# Fitting a minibinder to a Spy/CpxP family chaperone

The target, a Spy/CpxP family protein refolding chaperone from Thermonema: MNRFWNACTLACALYLLQGVGCLQPATAQGQTGGRWQQIVEARKEFIKSRIRLKAEQEERFWKDYEEYMRARQQLLVERRRLRPEAVSRTATDAELYAFIEQHTALKKKEIELEELYYRRFKSYLTAAQLFELYKTEEDFMRWLLQELRERRR

The starting minibinder, 71 residues long: LAILKKMDVDQSILFIILQRLNINPDISTDEIVNQLSDEKDKRRARIYIEAFKMGADTDEIFEILKRLKRQ

The predicted pose of the binder on its target:
């Protein structure tokens, strides 16, 4: 949860890279299918119930949030390919070093993406709104677990 | 709104799995499964998570979950 906040100073250096990473290939969304879009829509519904957006904030927020979620989803697909279990038992030393380096570089990209969108949201959200957005990942997770328990009763 | 209030058990399990992977893609299958309490849900979730990790798309995972529920 705290990993979003630790590298705000690096976001300025990453601003120049924003144009390179803004394209969203449709094929990446197809691999994760309609169920990922359903959870994205459910998460947006949850956010709307928790964050009190002003009318002038709404259009920009949902555009930025959709872009953020699509970029995160592409990184998730790449993380799925970088599982230790997928590494060949006959991998060479060079292949092992490459795996470790790729995995580390991908985690860095994830942090950079989070920092980029933190600065975008900060430019027009209040601190209270931004903090509620920050808490969303774990708050939504807790809500989902509670809903499953209630459905099982 | 309507999506959140209308989720059935299969969809809830799928959303839990997908949200946990969204938070931390390196999370172990056991760590996700252990958050569930019902033993049938745990067995179904394990199959689901392992299929997802092997590259199955989310729609295929959902169909697998539905078929396991009917059995």
């Amino acid at each position: 949860m705290n990993r979003f906040w630790n590298a705000c100073t690096l976001a300025c250096a990453l601003y120049l890279l924003q144009g390179v990473g803004c394209l969203q290939p449709a094929t990446a969304q197809g691999q994760t299918g309609g169920r990922w879009q359903q959870i994205v829509e459910a998460r947006k519904e949850f956010i709307k119930s928790r964050i009190r957006l002003k009318a002038e904030q709404e259009e920009r927020f949902w555009k930025d949030y959709e872009e953020y979620m699509r970029a995160r989803q592409q990184l998730l697909v790449e993380r799925r390919r970088l599982r230790p279990e997928a590494v060949s038992r006959t991998a060479t030393d060079a292949e092992l070093y490459a795996f470790i380096e790729q995995h580390t570089a991908l985690k860095k990209k994830e942090i950079e993406l989070e920092e980029l969108y933190y600065r975008r949201f900060k430019s027009y959200l209040t601190a209270a709104q931004l903090f509620e957005l920050y808490k969303t990942e774990e708050d939504f997770m807790r809500w989902l677990l509670q809903e499953l328990r209630e459905r099982r009763r | 709104l309507a999506i959140l209030k209308k989720m059935d058990v299969d969809q809830s399990i799928l959303f839990i799995i997908l949200q946990r992977l969204n938070i931390n893609p390196d999370i172990s299958t056991d760590e996700i499964v252990n958050q569930l309490s019902d033993e049938k849900d745990k067995r179904r979730a394990r199959i689901y998570i392992e299929a997802f990790k092997m590259g199955a798309d989310t729609d295929e995972i959902f169909e697998i979950l539905k078929r396991l529920k009917r059995q």

The site is largely helical. Its hydrophobic residues, including Ile39, Phe140, Met141, Leu144 and Leu148, lie among many arginines. The binder lays helix 2 across this surface, with its other helices and loops making flanking contacts. All structures and binding changes here come from computer prediction, not measurement.

Each mutant is compared with the parent sequence, the best design so far. Swaps are carried forward only when a mutant becomes the parent.

## Helix 2 and the hydrophobic surface

With Arg20Ile/Lys53Arg, predicted affinity increases greatly. Binder position 20 gives up a salt bridge to target Glu138 and extends its packing from Met141 to Leu144 and Leu145. Binder Arg53 still lies against target Arg83 but lacks the earlier backbone hydrogen bond. A nonpolar residue at 20 plausibly suits this patch, although the swaps come together and the binder shifts. This mutant becomes the parent sequence.

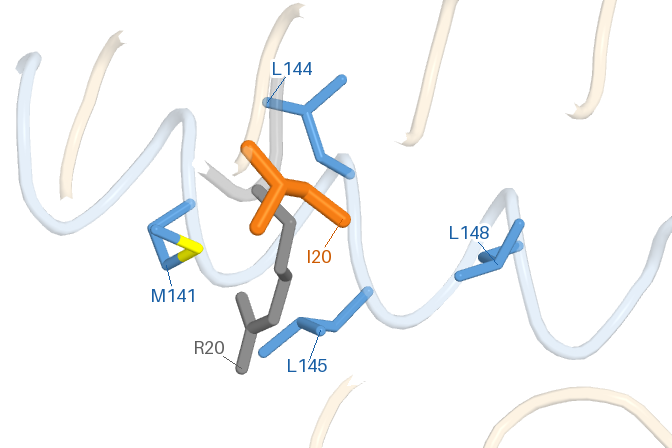
Arg20Ile near target Met141, Leu144 and Leu145, with the old binder overlaid on the new pose, the old side chain gray, the new orange and target residues blue. Dashes in these pictures mark polar contacts in a single prediction; only those that persist from model to model count as bonds in the text.

Ile23Leu/Asn24Asp leaves predicted binding essentially unchanged. Leucine reproduces isoleucine's contacts with target Glu137, Phe140 and Met141, while binder loop position 24 remains marginal.

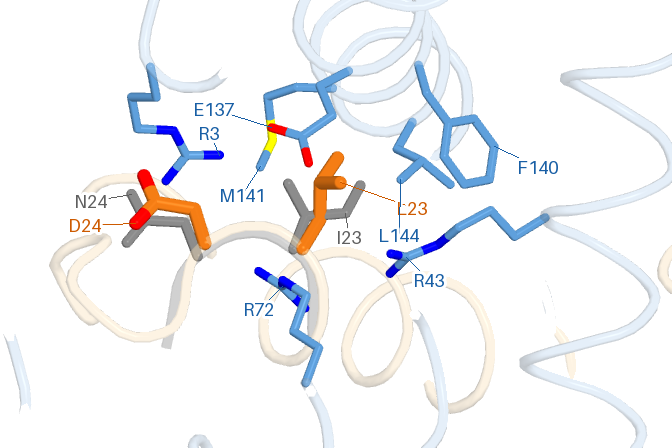
Ile23Leu/Asn24Asp near target Arg72, Glu137, Phe140 and Met141.

## The flanking contacts

The modelled interface deteriorates sharply with Leu1Arg/Asp26Glu/Phe52Glu/Gly55Met. Binder Leu1 nestles among target Ala42, Phe46, Phe140 and Trp143, whereas arginine only grazes Glu45. Binder Glu26 preserves the salt bridge to target Arg79, and Met55 finds target Ala11. As the binder shifts, its residue 52 leaves target Arg80 and pairs with Arg35. Lost packing at 1 and 52 may outweigh the gains.

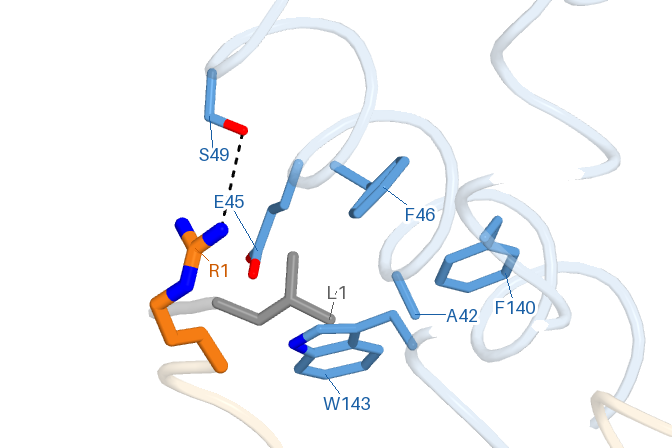
Leu1Arg near target Ala42, Glu45, Phe46 and Trp143.

Ile17Leu/Leu36Phe/Ile47Leu/Asp59Gln is much less likely to bind, by the model. Binder positions 17 and 36 still meet target Leu148. Position 47, however, loses target Cys12 and Leu16, and position 59 loses its packing and its hydrogen bond to the backbone of target Arg35. Either loss could contribute.

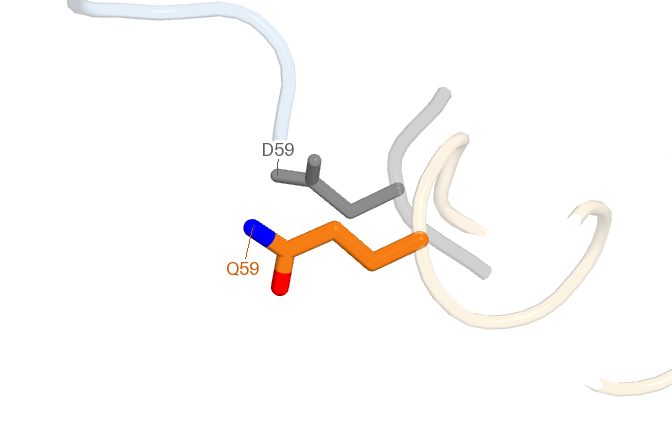
Asp59Gln, with the old binder overlaid on the new pose.

For Leu18Phe/Asp26Leu/Gln35Arg/Phe52Arg, predicted binding is far weaker. Binder Phe18 gains packing against target Ile39, but Leu26 cannot form the salt bridge to target Arg79. The new arginines sit near target Arg149 and Arg80, where their predecessors made hydrogen bonds, and the binder moves. Charge repulsion is a likely contributor.

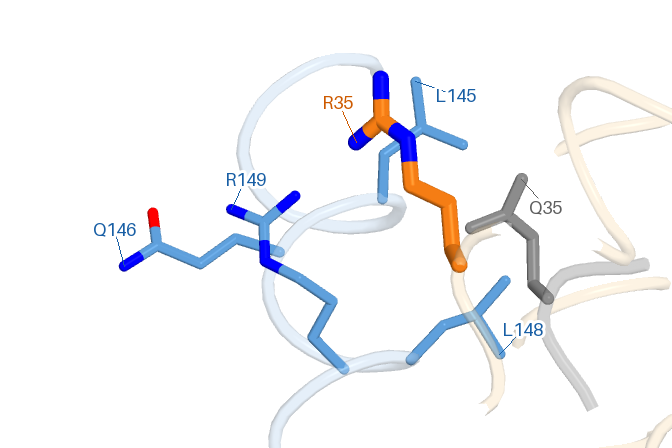
Gln35Arg near target Leu145, Leu148 and Arg149.

## Helix 2 and the surrounding arginines

Predicted affinity increases with Ala2Ser/Asn22Asp/Ile23Leu/Arg53Lys. Binder Asp22 forms salt bridges with target Arg43 and Arg72, which neutral asparagine cannot do, and binder Ser2 adds a hydrogen bond to target Glu45. Leu23 adds contact with target Arg43, while the restored Lys53 only brushes target Arg83. The new polar pairs offer a reasonable explanation, though no swap is tested alone. This mutant becomes the parent sequence.

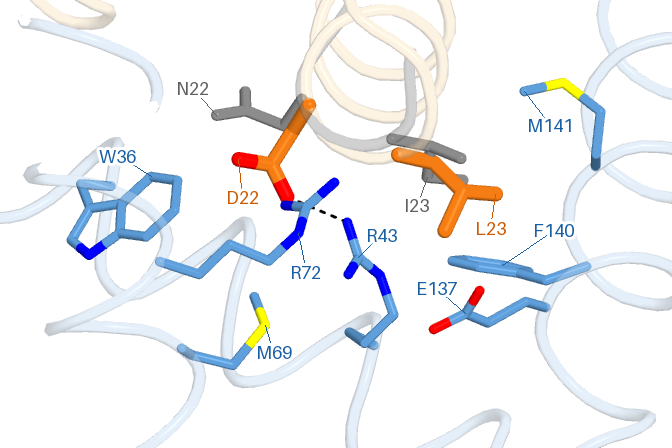
Asn22Asp/Ile23Leu near target Arg43, Arg72 and Phe140.

Phe15Ala/Ile20Glu/Asn24Met/Leu36Met makes binding far less likely, by the model. The binder cannot be placed reliably, so only the parent's contacts offer clues. There, Phe15 covers target Gln38, Ile39 and Ala42, and binder Ile20 meets target Met141 and Leu144. Removing the ring and putting a charge against nonpolar residues could both be costly.

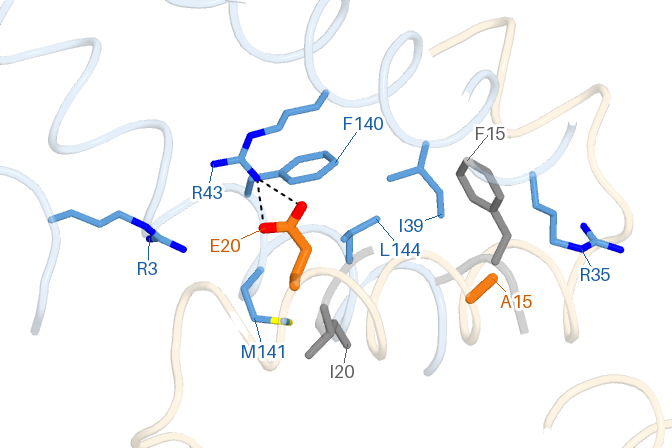
Phe15Ala/Ile20Glu with target Ile39, Met141 and Leu144.

With Asp10Met/Ile32Phe/Gln35Glu/Asp59Ser, predicted affinity decreases steeply. Binder position 10 loses its salt bridge to target Arg152, position 59 nearly lets go of target Arg35, and position 32 stays peripheral. Binder Glu35 pairs with target Arg149 but lacks glutamine's packing against target Leu145 and Leu148. The new salt bridge apparently cannot repay these losses.

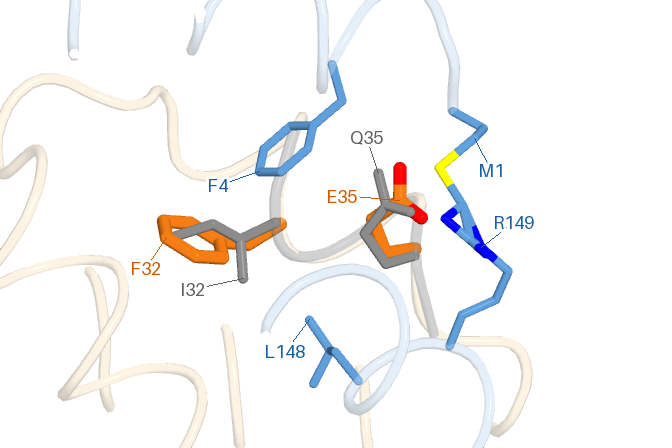
Ile32Phe/Gln35Glu near target Leu148 and Arg149, with the old binder overlaid on the new pose.

The modelled interface holds steady with Ile13Glu/Ile16Leu. Both binder positions stop packing against target Arg151, and position 16 also loses Leu144 while keeping Glu147 and Leu148. This stretch of helix 2 seems fairly tolerant.

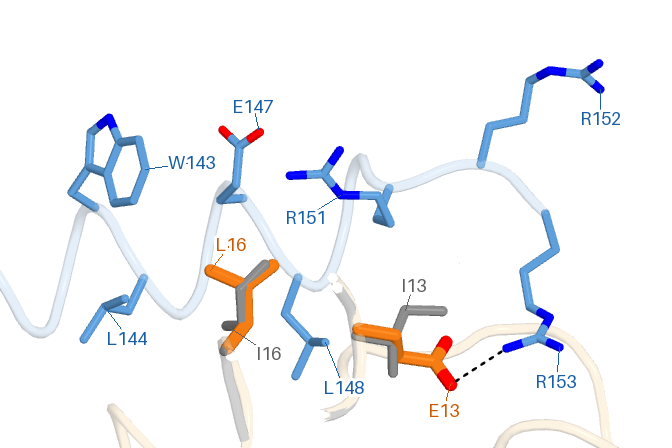
Ile13Glu/Ile16Leu near target Leu144, Glu147, Leu148 and Arg151.

Ile20Val/Asp57Thr has little effect on predicted affinity. Valine reaches target Met141 and Leu144 as isoleucine does, suggesting that a smaller nonpolar residue suffices. Binder Thr57 merely skims target Gln31.

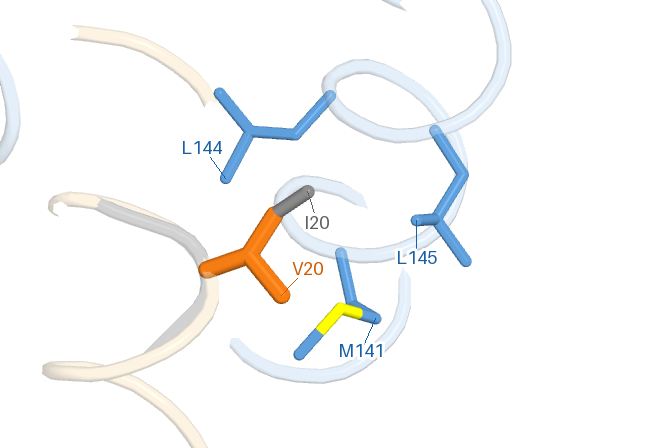
Ile20Val near target Met141, Leu144 and Leu145, with the old binder overlaid on the new pose.

## The aromatic contacts and their neighbours

Predicted binding is much weaker for Phe15Pro/Asp41Glu/Phe52Val/Lys53Gln. Proline retains only a trace of the ring's contact with target Ile39 and may distort helix 2. Binder position 41 loses its salt bridge to target Arg152, and Val52 scarcely reaches target Arg80. Binder Gln53 gains a backbone hydrogen bond to target Arg83, but the binder shifts and its Leu1 loses much of its packing.

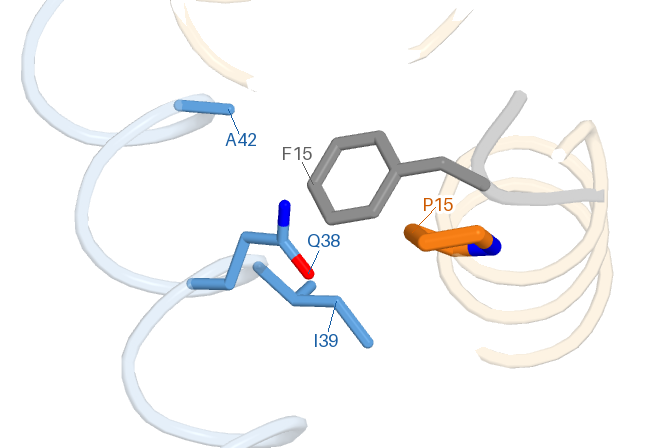
Phe15Pro near target Gln38, Ile39 and Ala42.

Ile3Val/Phe15Thr/Asp38Lys/Phe52Leu brings a large decrease in predicted affinity, and no dependable bound arrangement emerges. The mutant lacks the rings that rest on target Ile39 and Arg80 in the parent, and adds a positive charge at a position bordering target Arg152. Any of these changes might be responsible.

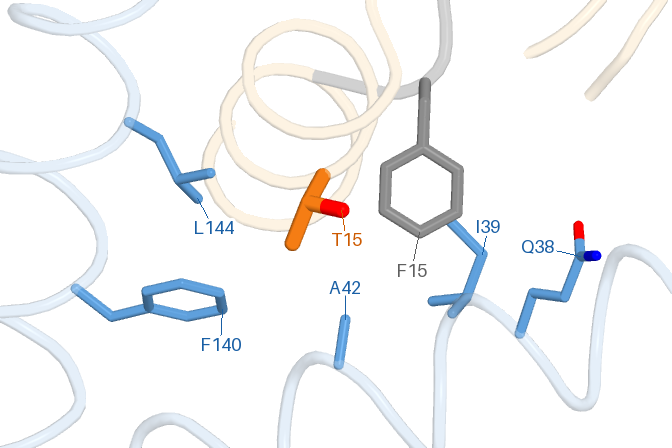
Phe15Thr overlaid on the parent's pose, near target Gln38, Ile39 and Ala42.

Ser12Ala/Ile16Thr/Asn24Asp/Thr58Ala is about as likely to bind as the parent, by the model. The alanines at 12 and 58 keep contact with target Arg151 and Arg35, respectively, so the original hydroxyls appear dispensable. Binder Thr16 still meets target Leu144, Glu147 and Leu148, and position 24 stays at the fringe.

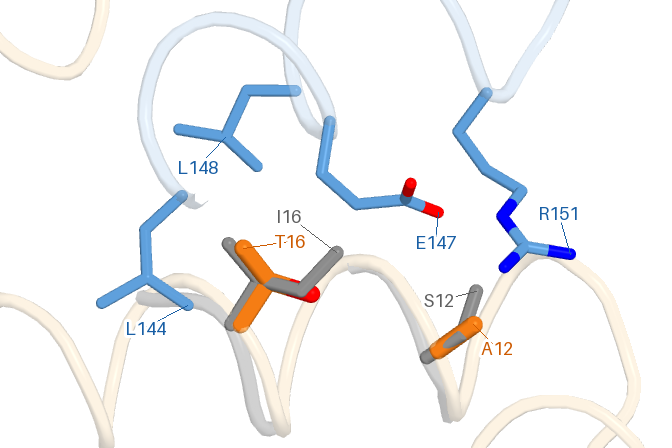
Ser12Ala/Ile16Thr near target Leu144, Glu147, Leu148 and Arg151.

With Phe52Tyr/Gly55Ser, the modelled interface deteriorates. Tyrosine keeps the contacts with target Arg80 and adds a hydrogen bond, while serine hardly engages the target. These local contacts do not explain the decline, although elsewhere binder Arg44 approaches the like-charged target Arg152.

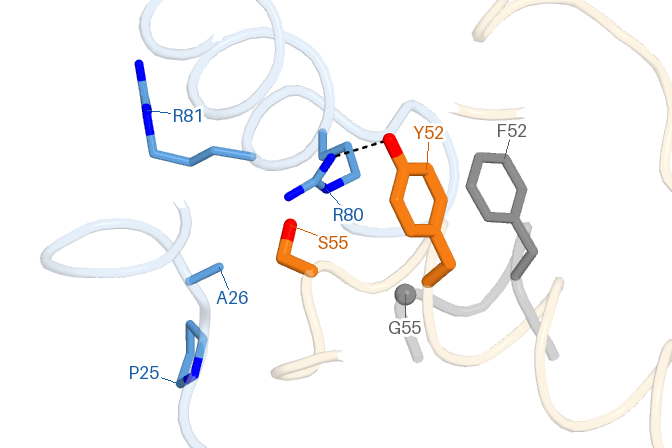
Phe52Tyr/Gly55Ser near target Arg80 and Arg81.

## The surface around target Arg43

Gln19Trp/Leu23Phe/Ala56Leu/Phe62Met gives weaker predicted binding. Binder Gln19 hydrogen-bonds to target Arg43 and the backbone of Ile39. Tryptophan packs more widely but makes neither bond, and binder Asp22 loses its salt bridge to Arg43. Position 23 also loses target Glu137, position 62 loosens from target Arg35, and position 56 has no lasting contact. Added bulk seems a poor substitute for the polar network.

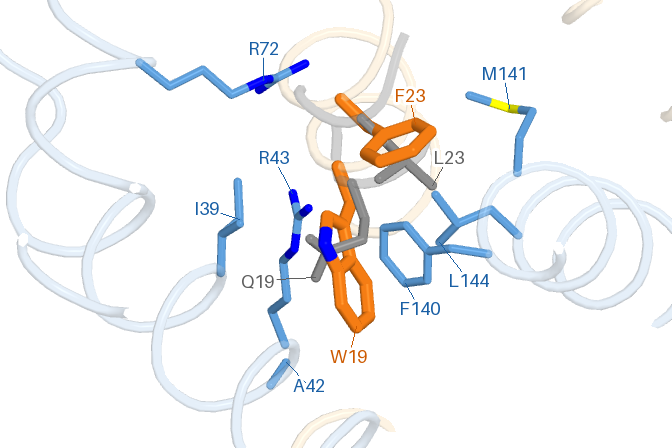
Gln19Trp/Leu23Phe near target Ile39, Arg43, Phe140 and Met141.

For Gln11Met/Ile13Glu/Gln19Arg/Asp41Glu, predicted affinity decreases greatly, and the binder's placement is too uncertain to assign contacts. In the parent's arrangement, binder Arg19 would face target Arg43 and could repel it. Altering binder Asp41 may also disturb its salt bridge with target Arg152.

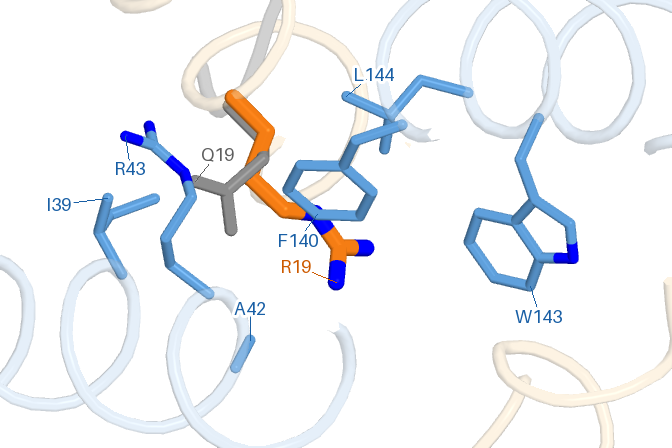
Gln19Arg overlaid on the parent's pose, near target Ile39, Arg43 and Phe140.

## The whole interface

The best design carries Ala2Ser/Arg20Ile/Asn22Asp/Ile23Leu, with position 53 back to lysine, and its predicted binding is far stronger than that of the starting design.

Its sequence: LSILKKMDVDQSILFIILQILDLNPDISTDEIVNQLSDEKDKRRARIYIEAFKMGADTDEIFEILKRLKRQ

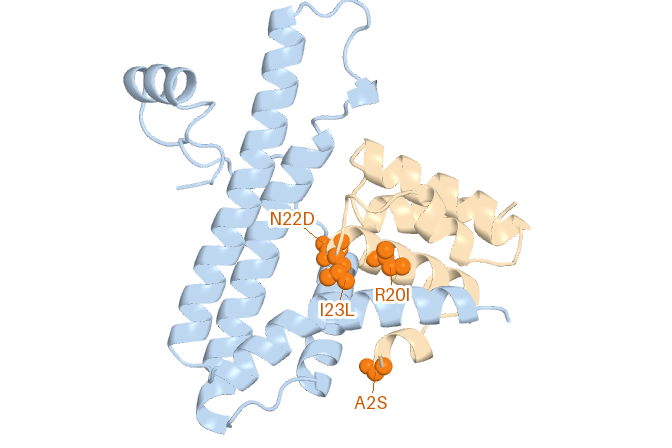
The final complex, with the target pale blue, the binder pale orange and side chains that differ from the start as orange spheres.

The predictions favor a nonpolar face on binder helix 2: phenylalanine at 15 against target Ile39 and Ala42, isoleucine or valine at 20 against Met141 and Leu144, and leucine or isoleucine at 23 against Phe140. Alongside it, they favor glutamine at 19 and aspartate at 22 as partners for target Arg43.

On the flanks, the favored binder keeps Leu1, Gln35 and Phe52 for packing, Ser2 for hydrogen bonding, and aspartates at 10, 26, 41 and 59 facing target arginines. Binder positions 12, 13, 16, 24, 57 and 58 tolerate the swaps tried in otherwise neutral mutants.

Because every mutant combines swaps, these preferences are inferences. Taken together, the predictions argue against replacing the binder's Phe15 or Phe52, putting charges at 1 or 20, removing acidic partners of the target's arginines, or adding positive charges beside them.